The target was an MmcQ/YjbR family DNA-binding protein from an Oscillospiraceae bacterium.

Target sequence: MTREELEIMILDRYGVRADYPFEDDLETGVFRHTGTGKWFALAMNINAQKLGKCEKMQTSVVNLKCAPEIIESLVGKEPGIYRAYHMNKLHWLTAVLSECTSDILSWLLDISYDLTRGKKKGLSH

Starting nanobody (VHH), numbered sequentially along the chain: QVQLQESGGGLVQAGGSLRLSCAASGSIFSGNAMGWYRQAPGKEREFVAGIFFVGVTVYADSVKGRFTISRDNAKNTVYLQMNSLKPEDTAVYYCAVILSATSFTSFYRISKDDYWGQGTQVTVSS

Structure prediction before any mutation:
């Protein structure tokens, strides 16, 4: 899928739009829980070499929080799933949007959303 | 109301094979992890095998290499292929929908809110 399709999927599923907190990287979008501000997804355009590929091309990715044992079951086995770029490699993964199915991405998004969810009773809008 | 229905249990000789099936309603199957559990007489219910919606699998050590869990999302059905059966595999086997599974340990944190089948008997004779 494209970066735009990912943004639509996140908006439809969680009611969240990206924000852009990095002054020196206006293409890096952060998706946050509304109450706590915790990140559950980080969308970037990166050079594919950052993922250990030989190609010197830009690719759209999303970083998602995930349980370490699930990360280990996916990396090297599921197309488009890599150890995290820019994030803790034990608890985050990097998914290449053009290489992943929508089923894989939606599943990983739900995991990340649930893992980053704080308690918000009495503080929700 | 029946939301999970197991089938395929029976009597088999040691070293034999059985294939269990569990049909689920689409409302509880879609997006959720599925698990097989078993309970032998006088023992606590134990985890056997689990599968996430996208096909990632988890196995108890006692069955690893002998049992294979799979799912057909179009048919809302999960399967357990049991090979090289041993008498100690004798138990009632339960199918379950595991809500909010975010890790492999989610299969060990059984909740009363999870959905359970009625069970199917598997008996392995020596």
């Amino acid at each position: 899928m494209t970066r735009e399709e990912l943004e639509i999927m996140i908006l439809d599923r969680y009611g969240v739009r990206a924000d852009y907190p990095f002054e020196d990287d206006l293409e890096t979008g952060v998706f946050r829980h509304t109450g706590t501000g915790k990140w559950f997804a980080l969308a970037m355009n990166i050079n594919a070499q950052k993922l250990g590929k030989c190609e010197k091309m830009q690719t759209s990715v999303v970083n998602l929080k995930c349980a370490p044992e699930i990360i280990e079951s996916l990396v090297g086995k599921e197309p488009g799933i890599y150890r995290a770029y820019h994030m803790n490699k034990l608890h985050w993964l990097t998914a290449v949007l053009s290489e992943c199915t929508s089923d894989i991405l939606s599943w990983l998004l739900d995991i990340s959303y649930d893992l980053t969810r704080g308690k918000k009773k009495g503080l929700s809008h | 109301q029946v939301q999970l229905q197991e089938s395929g249990g029976g009597l088999v000789q040691a070293g034999g094979s059985l294939r269990l099936s569990c049909a689920a309603s689409g409302s509880i199957f879609s997006g959720n992890a599925m698990g097989w559990y078993r309970q032998a007489p006088g023992k606590e219910r134990e985890f056997v095998a689990g599968i996430f919606f996208v096909g990632v699998t988890v196995y108890a050590d006692s069955v690893k290499g002998r049992f294979t869990i799979s799912r057909d999302n179009a048919k809302n059905t999960v399967y357990l292929q049991m090979n090289s059966l041993k008498p100690e595999d004798t138990a009632v086997y339960y199918c379950a929908v595991i809500l909010s599974a975010t890790s492999f340990t989610s299969f060990y944190r059984i909740s009363k809110d999870d959905y359970w089948g009625q069970g199917t008997q598997v008996t392995v004779s020596s």

All structures and binding outcomes here were computed predictions, not measurements.

## Variant 1: F52I and V56L

Predicted affinity after F52I and V56L stood below that of the starting design, which remained the running best. In the binder's CDR2, Phe52 had rested against target Ile70 and Trp107, and Val56 against target Ser73. The variant could not be placed reliably on the target, leaving no new contacts to read. Losing an aromatic ring beside two hydrophobic residues was a plausible cause, but the two mutations were not separated.

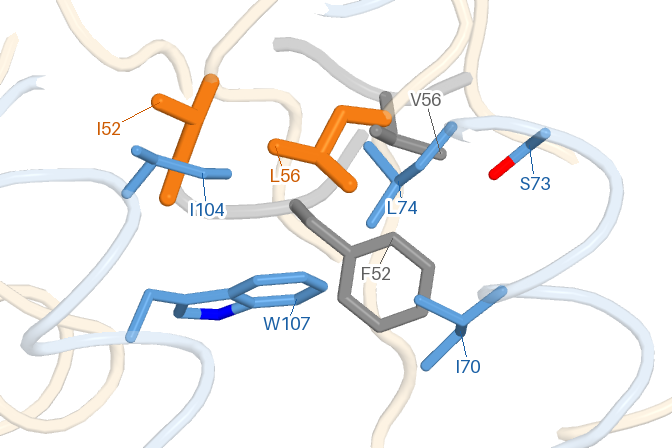
V56L and F52I near target Ile70, Ser73, Leu74 and Trp107, with old side chains in gray, new ones in orange and target residues in blue. These views use one predicted model apiece and draw its polar contacts as dashes; only those that persist from model to model count as bonds in the text.

## Variant 2: S103D and T105G

The variant with S103D and T105G showed poorer predicted binding and was dropped. Both CDR3 residues had been marginal: Ser103 grazed target Ala67, Glu69 and Ile70, and Thr105 only Glu69. No dependable complex emerged afterwards. The new aspartate may have been repelled by target Glu69, or glycine may have loosened the loop.

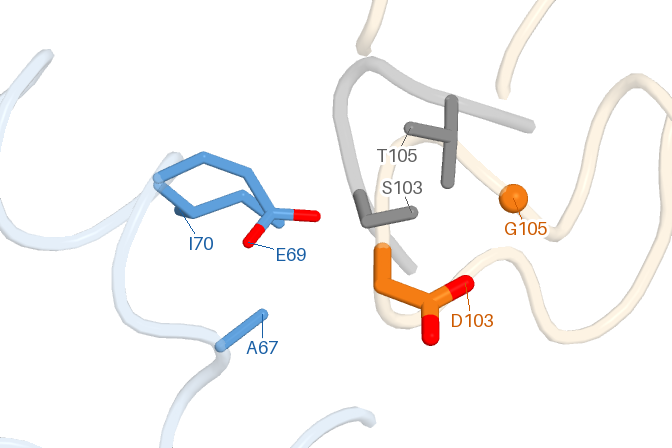
S103D and T105G beside target Ala67, Glu69 and Ile70.

## Variant 3: V54L

Predicted affinity for the V54L variant went down, so valine stayed. Val54 in CDR2 had sat against target Ile104 and Trp107, whereas with leucine the binding mode became uncertain. Since both side chains are hydrophobic, the likely problem was leucine's extra length or different shape.

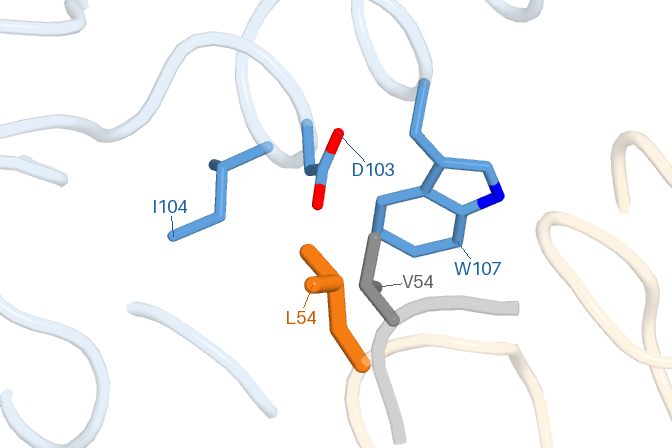
V54L with target Asp103, Ile104 and Trp107.

## Variant 4: T102V, S103W and F104V

For T102V, S103W and F104V together, the computed verdict was detrimental, and the starting design stood. In CDR3, Thr102 had touched target Leu115, and Ser103 had only brushed the surface. Binder Phe104 had lain against target Glu69 and Ile70, with a backbone hydrogen bond to Glu69. The variant had no trustworthy placement. It removed a hydroxyl, added a bulky indole and shrank an aromatic contact all at once, and any of these could have been responsible.

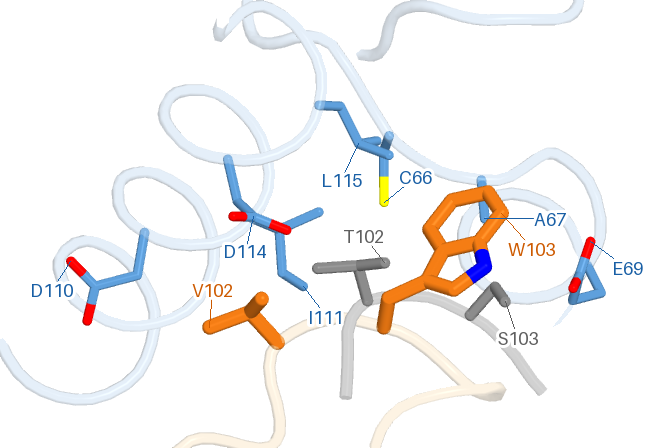
T102V and S103W near target Ala67, Glu69, Ile111 and Leu115.

## Variant 5: G31R and S100R

Modelled affinity after G31R and S100R stood above that of the starting design, making this the running best. Neither Gly31 in CDR1 nor Ser100 in CDR3 had held a steady contact. Now Arg31 lay along target Ser106 and Trp107, Arg100 reached target Asp114, and binder Phe53 also gained contact with Trp107.

Each arginine came near a like charge on the target, Arg31 by Arg13 and Arg100 by Arg117. The added contact from these long side chains apparently outweighed any repulsion, though neither mutation could be credited alone.

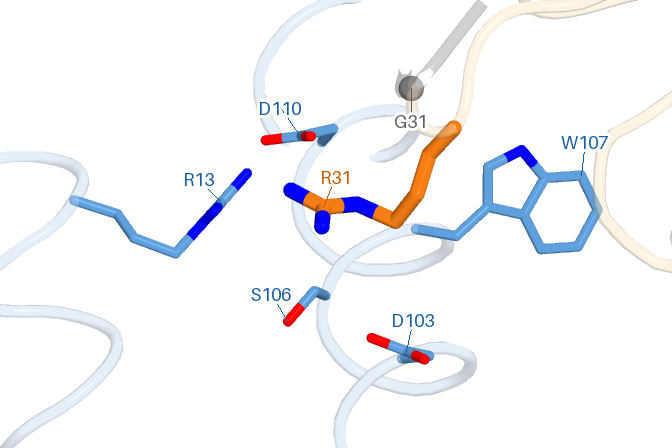
G31R with target Arg13, Asp103, Ser106 and Trp107.

## Variant 6: R100L and R109K

The variant with R100L and R109K showed poorer computed binding, and neither mutation was kept. Binder Leu100 only skimmed target Asp114, which Arg100 had pressed against. Position 109, also in CDR3, made no lasting contact with either side chain. That pointed to position 100, where a long, polar residue probably suited the acidic partner better than leucine did, even with target Arg117 nearby.

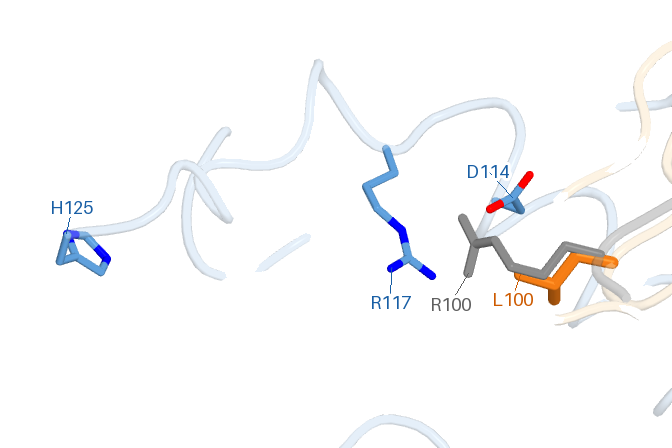
R100L beside target Asp114, Arg117 and His125.

## Variant 7: F52L and F53Y

Predicted affinity with F52L and F53Y stayed about the same, and the running best kept both phenylalanines. Binder Leu52 preserved the contacts with target Ile70 and Trp107. Next to it in CDR2, Phe53 had touched target Asp103 and Trp107, while Tyr53 retained only Trp107. Binder Arg31 picked up a hydrogen bond to target Ser106. Position 52 therefore seemed able to manage without a ring, although a loss from one mutation could have been masked by a gain from the other.

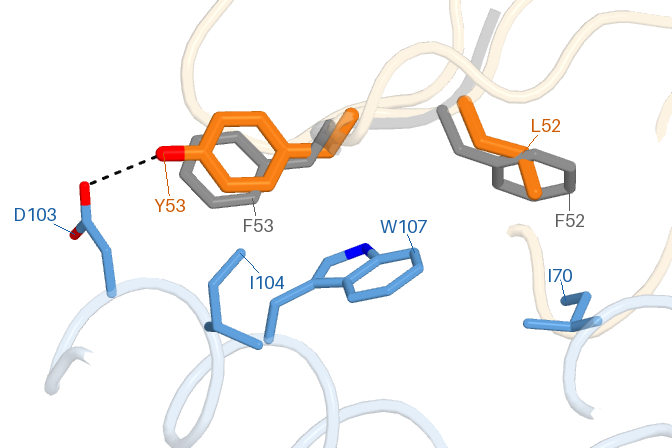
F53Y and F52L with target Ile70, Asp103, Ile104 and Trp107.

## Variant 8: F53L

On its own, F53L was predicted to be strongly detrimental and was discarded. With the binder's ring gone from target Asp103 and Trp107, the nanobody no longer settled into a reliable position. Set beside the tolerated tyrosine, this suggested that position 53 needed a flat aromatic face against the tryptophan, beyond simple hydrophobicity.

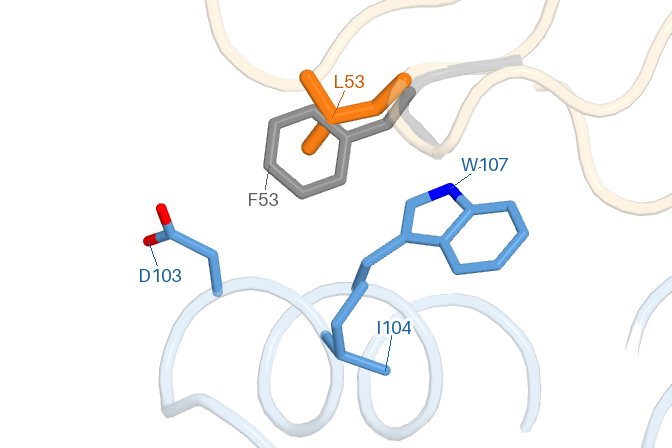
F53L near target Asp103, Ile104 and Trp107.

## Variant 9: V56I, S106D and Y108R

Expected affinity after V56I, S106D and Y108R stood above that of the running best, and all three were carried forward. Binder Val56 had reached only target Ser73, whereas Ile56 covered Leu74 as well, a natural partner for an aliphatic side chain. The binder's CDR3 positions 106 and 108 had no stable target contact before or after. Isoleucine offered the most visible explanation, but the two new charges might have contributed by altering the loop.

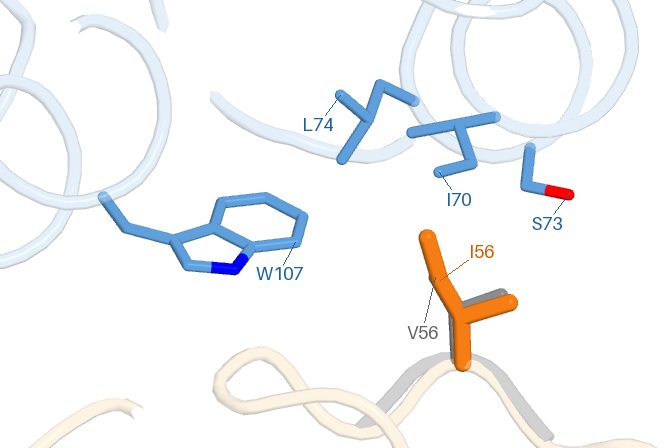
V56I beside target Ile70, Ser73, Leu74 and Trp107.

## Variant 10: R31G, R100S and R108Y

The variant with R31G, R100S and R108Y, all reversions to starting residues, showed far poorer predicted binding and was set aside. In the running best, binder Arg31 had formed a salt bridge with target Asp103 while lying on Ser106 and Trp107. Binder Arg100 had met target Asp114 and Lys120, and Arg108 had no consistent partner. Without these arginines, no convincing complex was obtained. This supported the earlier gain from the pair at 31 and 100, without excluding an indirect role for 108.

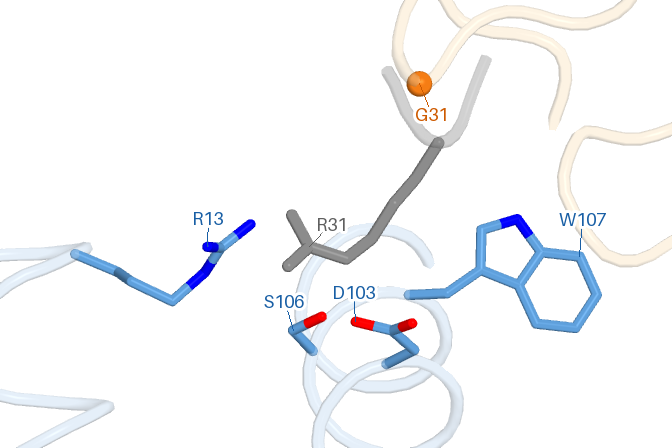
R31G with target Arg13, Asp103, Ser106 and Trp107.

## Variant 11: V54P

Predicted affinity for the V54P variant went up sharply, and it became the running best. Binder Val54 had touched target Ile104 and Trp107, while Pro54 touched only Trp107, so the contacts did not explain the gain. Proline restricts the backbone and may have held CDR2 in a shape that presented Phe52 and Phe53 well. A preference for a compact, constrained residue would also fit the earlier decline with leucine.

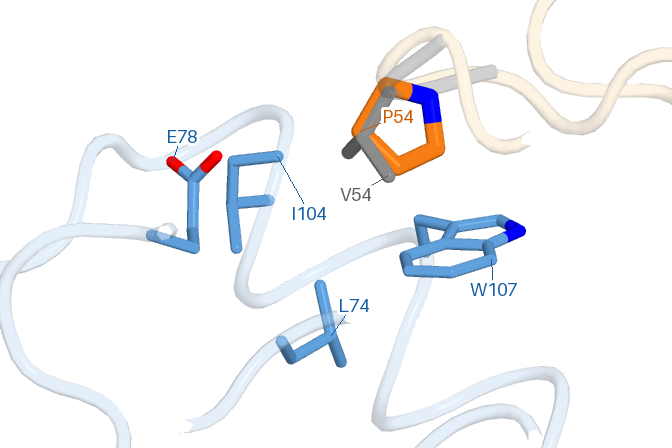
V54P near target Leu74, Glu78, Ile104 and Trp107.

## Variant 12: R31H

The computed effect of R31H was about neutral, so arginine was retained. Binder Arg31 had lain against target Ser106 and Trp107, close to Arg13. His31 instead contacted target Asp103 and hydrogen-bonded to it. The new bond, perhaps with less charge repulsion, appeared to make up for the lost contacts.

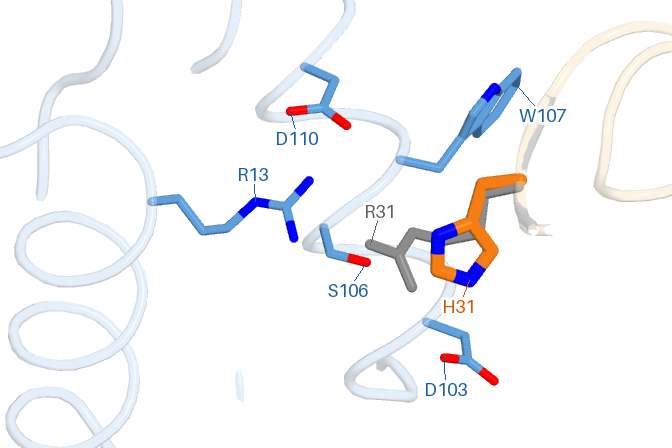
R31H beside target Arg13, Asp103, Ser106 and Trp107.

## Variant 13: F52W

Modelled affinity after F52W stood below that of the running best, and the mutation was not adopted. Binder Trp52 still met target Ile70 and Trp107, but other contacts shifted. Binder Phe53 lost target Ile104 and binder Phe104 lost target Ile70, while binder Thr102 gained target Asp114. The larger indole probably kept its own place at the expense of the other aromatic residues.

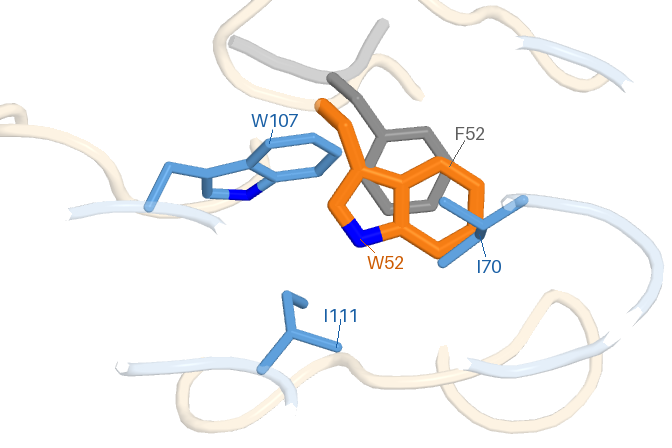
F52W with target Ile70, Trp107 and Ile111.

## Variant 14: F53L alongside Pro54

The F53L variant, this time made on the design carrying Pro54, showed much poorer predicted binding, so Phe53 stayed. That ring had spanned target Asp103, Ile104 and Trp107, whereas Leu53 scarcely reached Trp107. Binder Arg31 also came away from target Ser106 and Trp107, and a new contact between binder Ile56 and Trp107 did not compensate. A large loss in two backgrounds strengthened the case for an aromatic residue here.

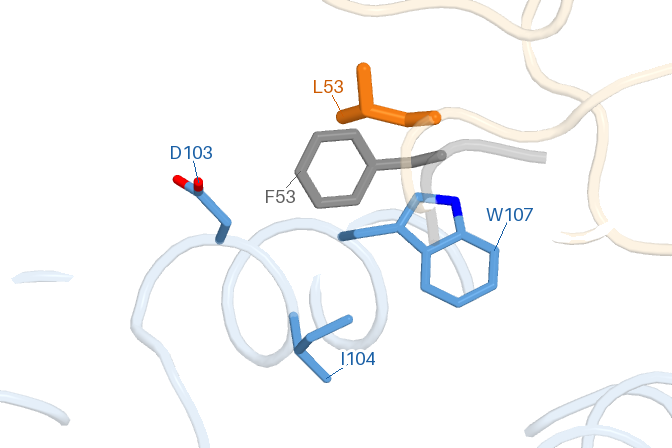
F53L beside target Asp103, Ile104 and Trp107.

## Variant 15: F52I, R100W and T102M

Predicted affinity with F52I, R100W and T102M went down steeply, and none was kept. Binder Ile52 lost target Trp107 and only grazed Ile70. In CDR3, Trp100 lay against target Trp107, Asp110 and Ile111 and hydrogen-bonded to Asp114, the arginine's former partner. Met102 touched target Asp114 and Leu115, where threonine had touched Ile111 and Leu115. Binder Arg31, Pro54 and Ile56 gained interactions too.

These additions did not rescue the variant. Weakened packing at position 52 was a reasonable suspect, since both variants containing the beta-branched isoleucine there declined, but F52I was never tested alone.

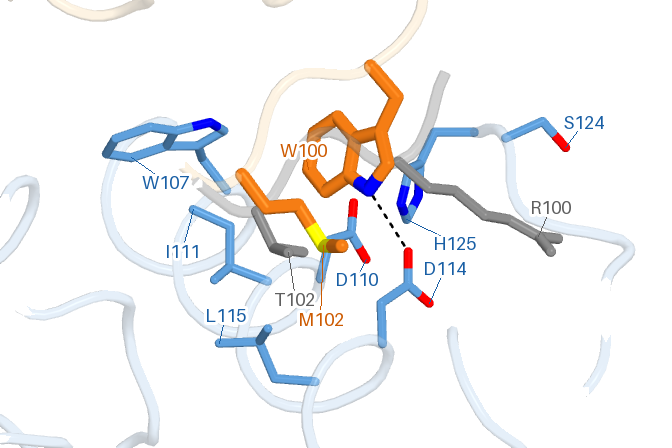
R100W and T102M near target Trp107, Asp110, Ile111, Asp114 and Leu115.

## The resulting design

The best design overall was variant 11, which carried G31R, V54P, V56I, S100R, S106D and Y108R. It was predicted to bind far better than the starting nanobody, and its interface was modelled with confidence.

Final sequence: QVQLQESGGGLVQAGGSLRLSCAASGSIFSRNAMGWYRQAPGKEREFVAGIFFPGITVYADSVKGRFTISRDNAKNTVYLQMNSLKPEDTAVYYCAVILRATSFTDFRRISKDDYWGQGTQVTVSS

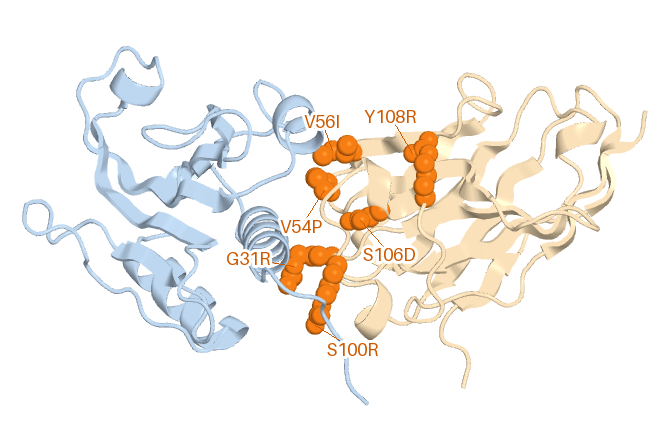
The whole final complex, with the target in pale blue, the binder in pale orange and side chains that differ from the start as orange spheres.

The predictions favored a binder whose CDR2 covered target Trp107 and the hydrophobic residues Ile70, Leu74 and Ile104. The clearest preferences were an aromatic ring at binder position 53 and proline at 54. Phenylalanine suited 52, with leucine tolerated alongside Tyr53, and isoleucine at 56 belonged to a favorable combination.

Around that core, the predictions favored polar side chains with reach: arginine or histidine at binder position 31, and arginine at 100 facing target Asp114. Binder Thr102 against target Ile111 and Leu115, and binder Phe104 against target Glu69 and Ile70, completed the interface, though neither was probed alone.

The mutations to avoid, by the same predictions, were leucine at binder position 53 or 54 and tryptophan at 52. Isoleucine at 52, hydrophobic replacements at 100 and the changes tried across 102 to 105 also looked unfavorable, with less certainty because they came only in combinations.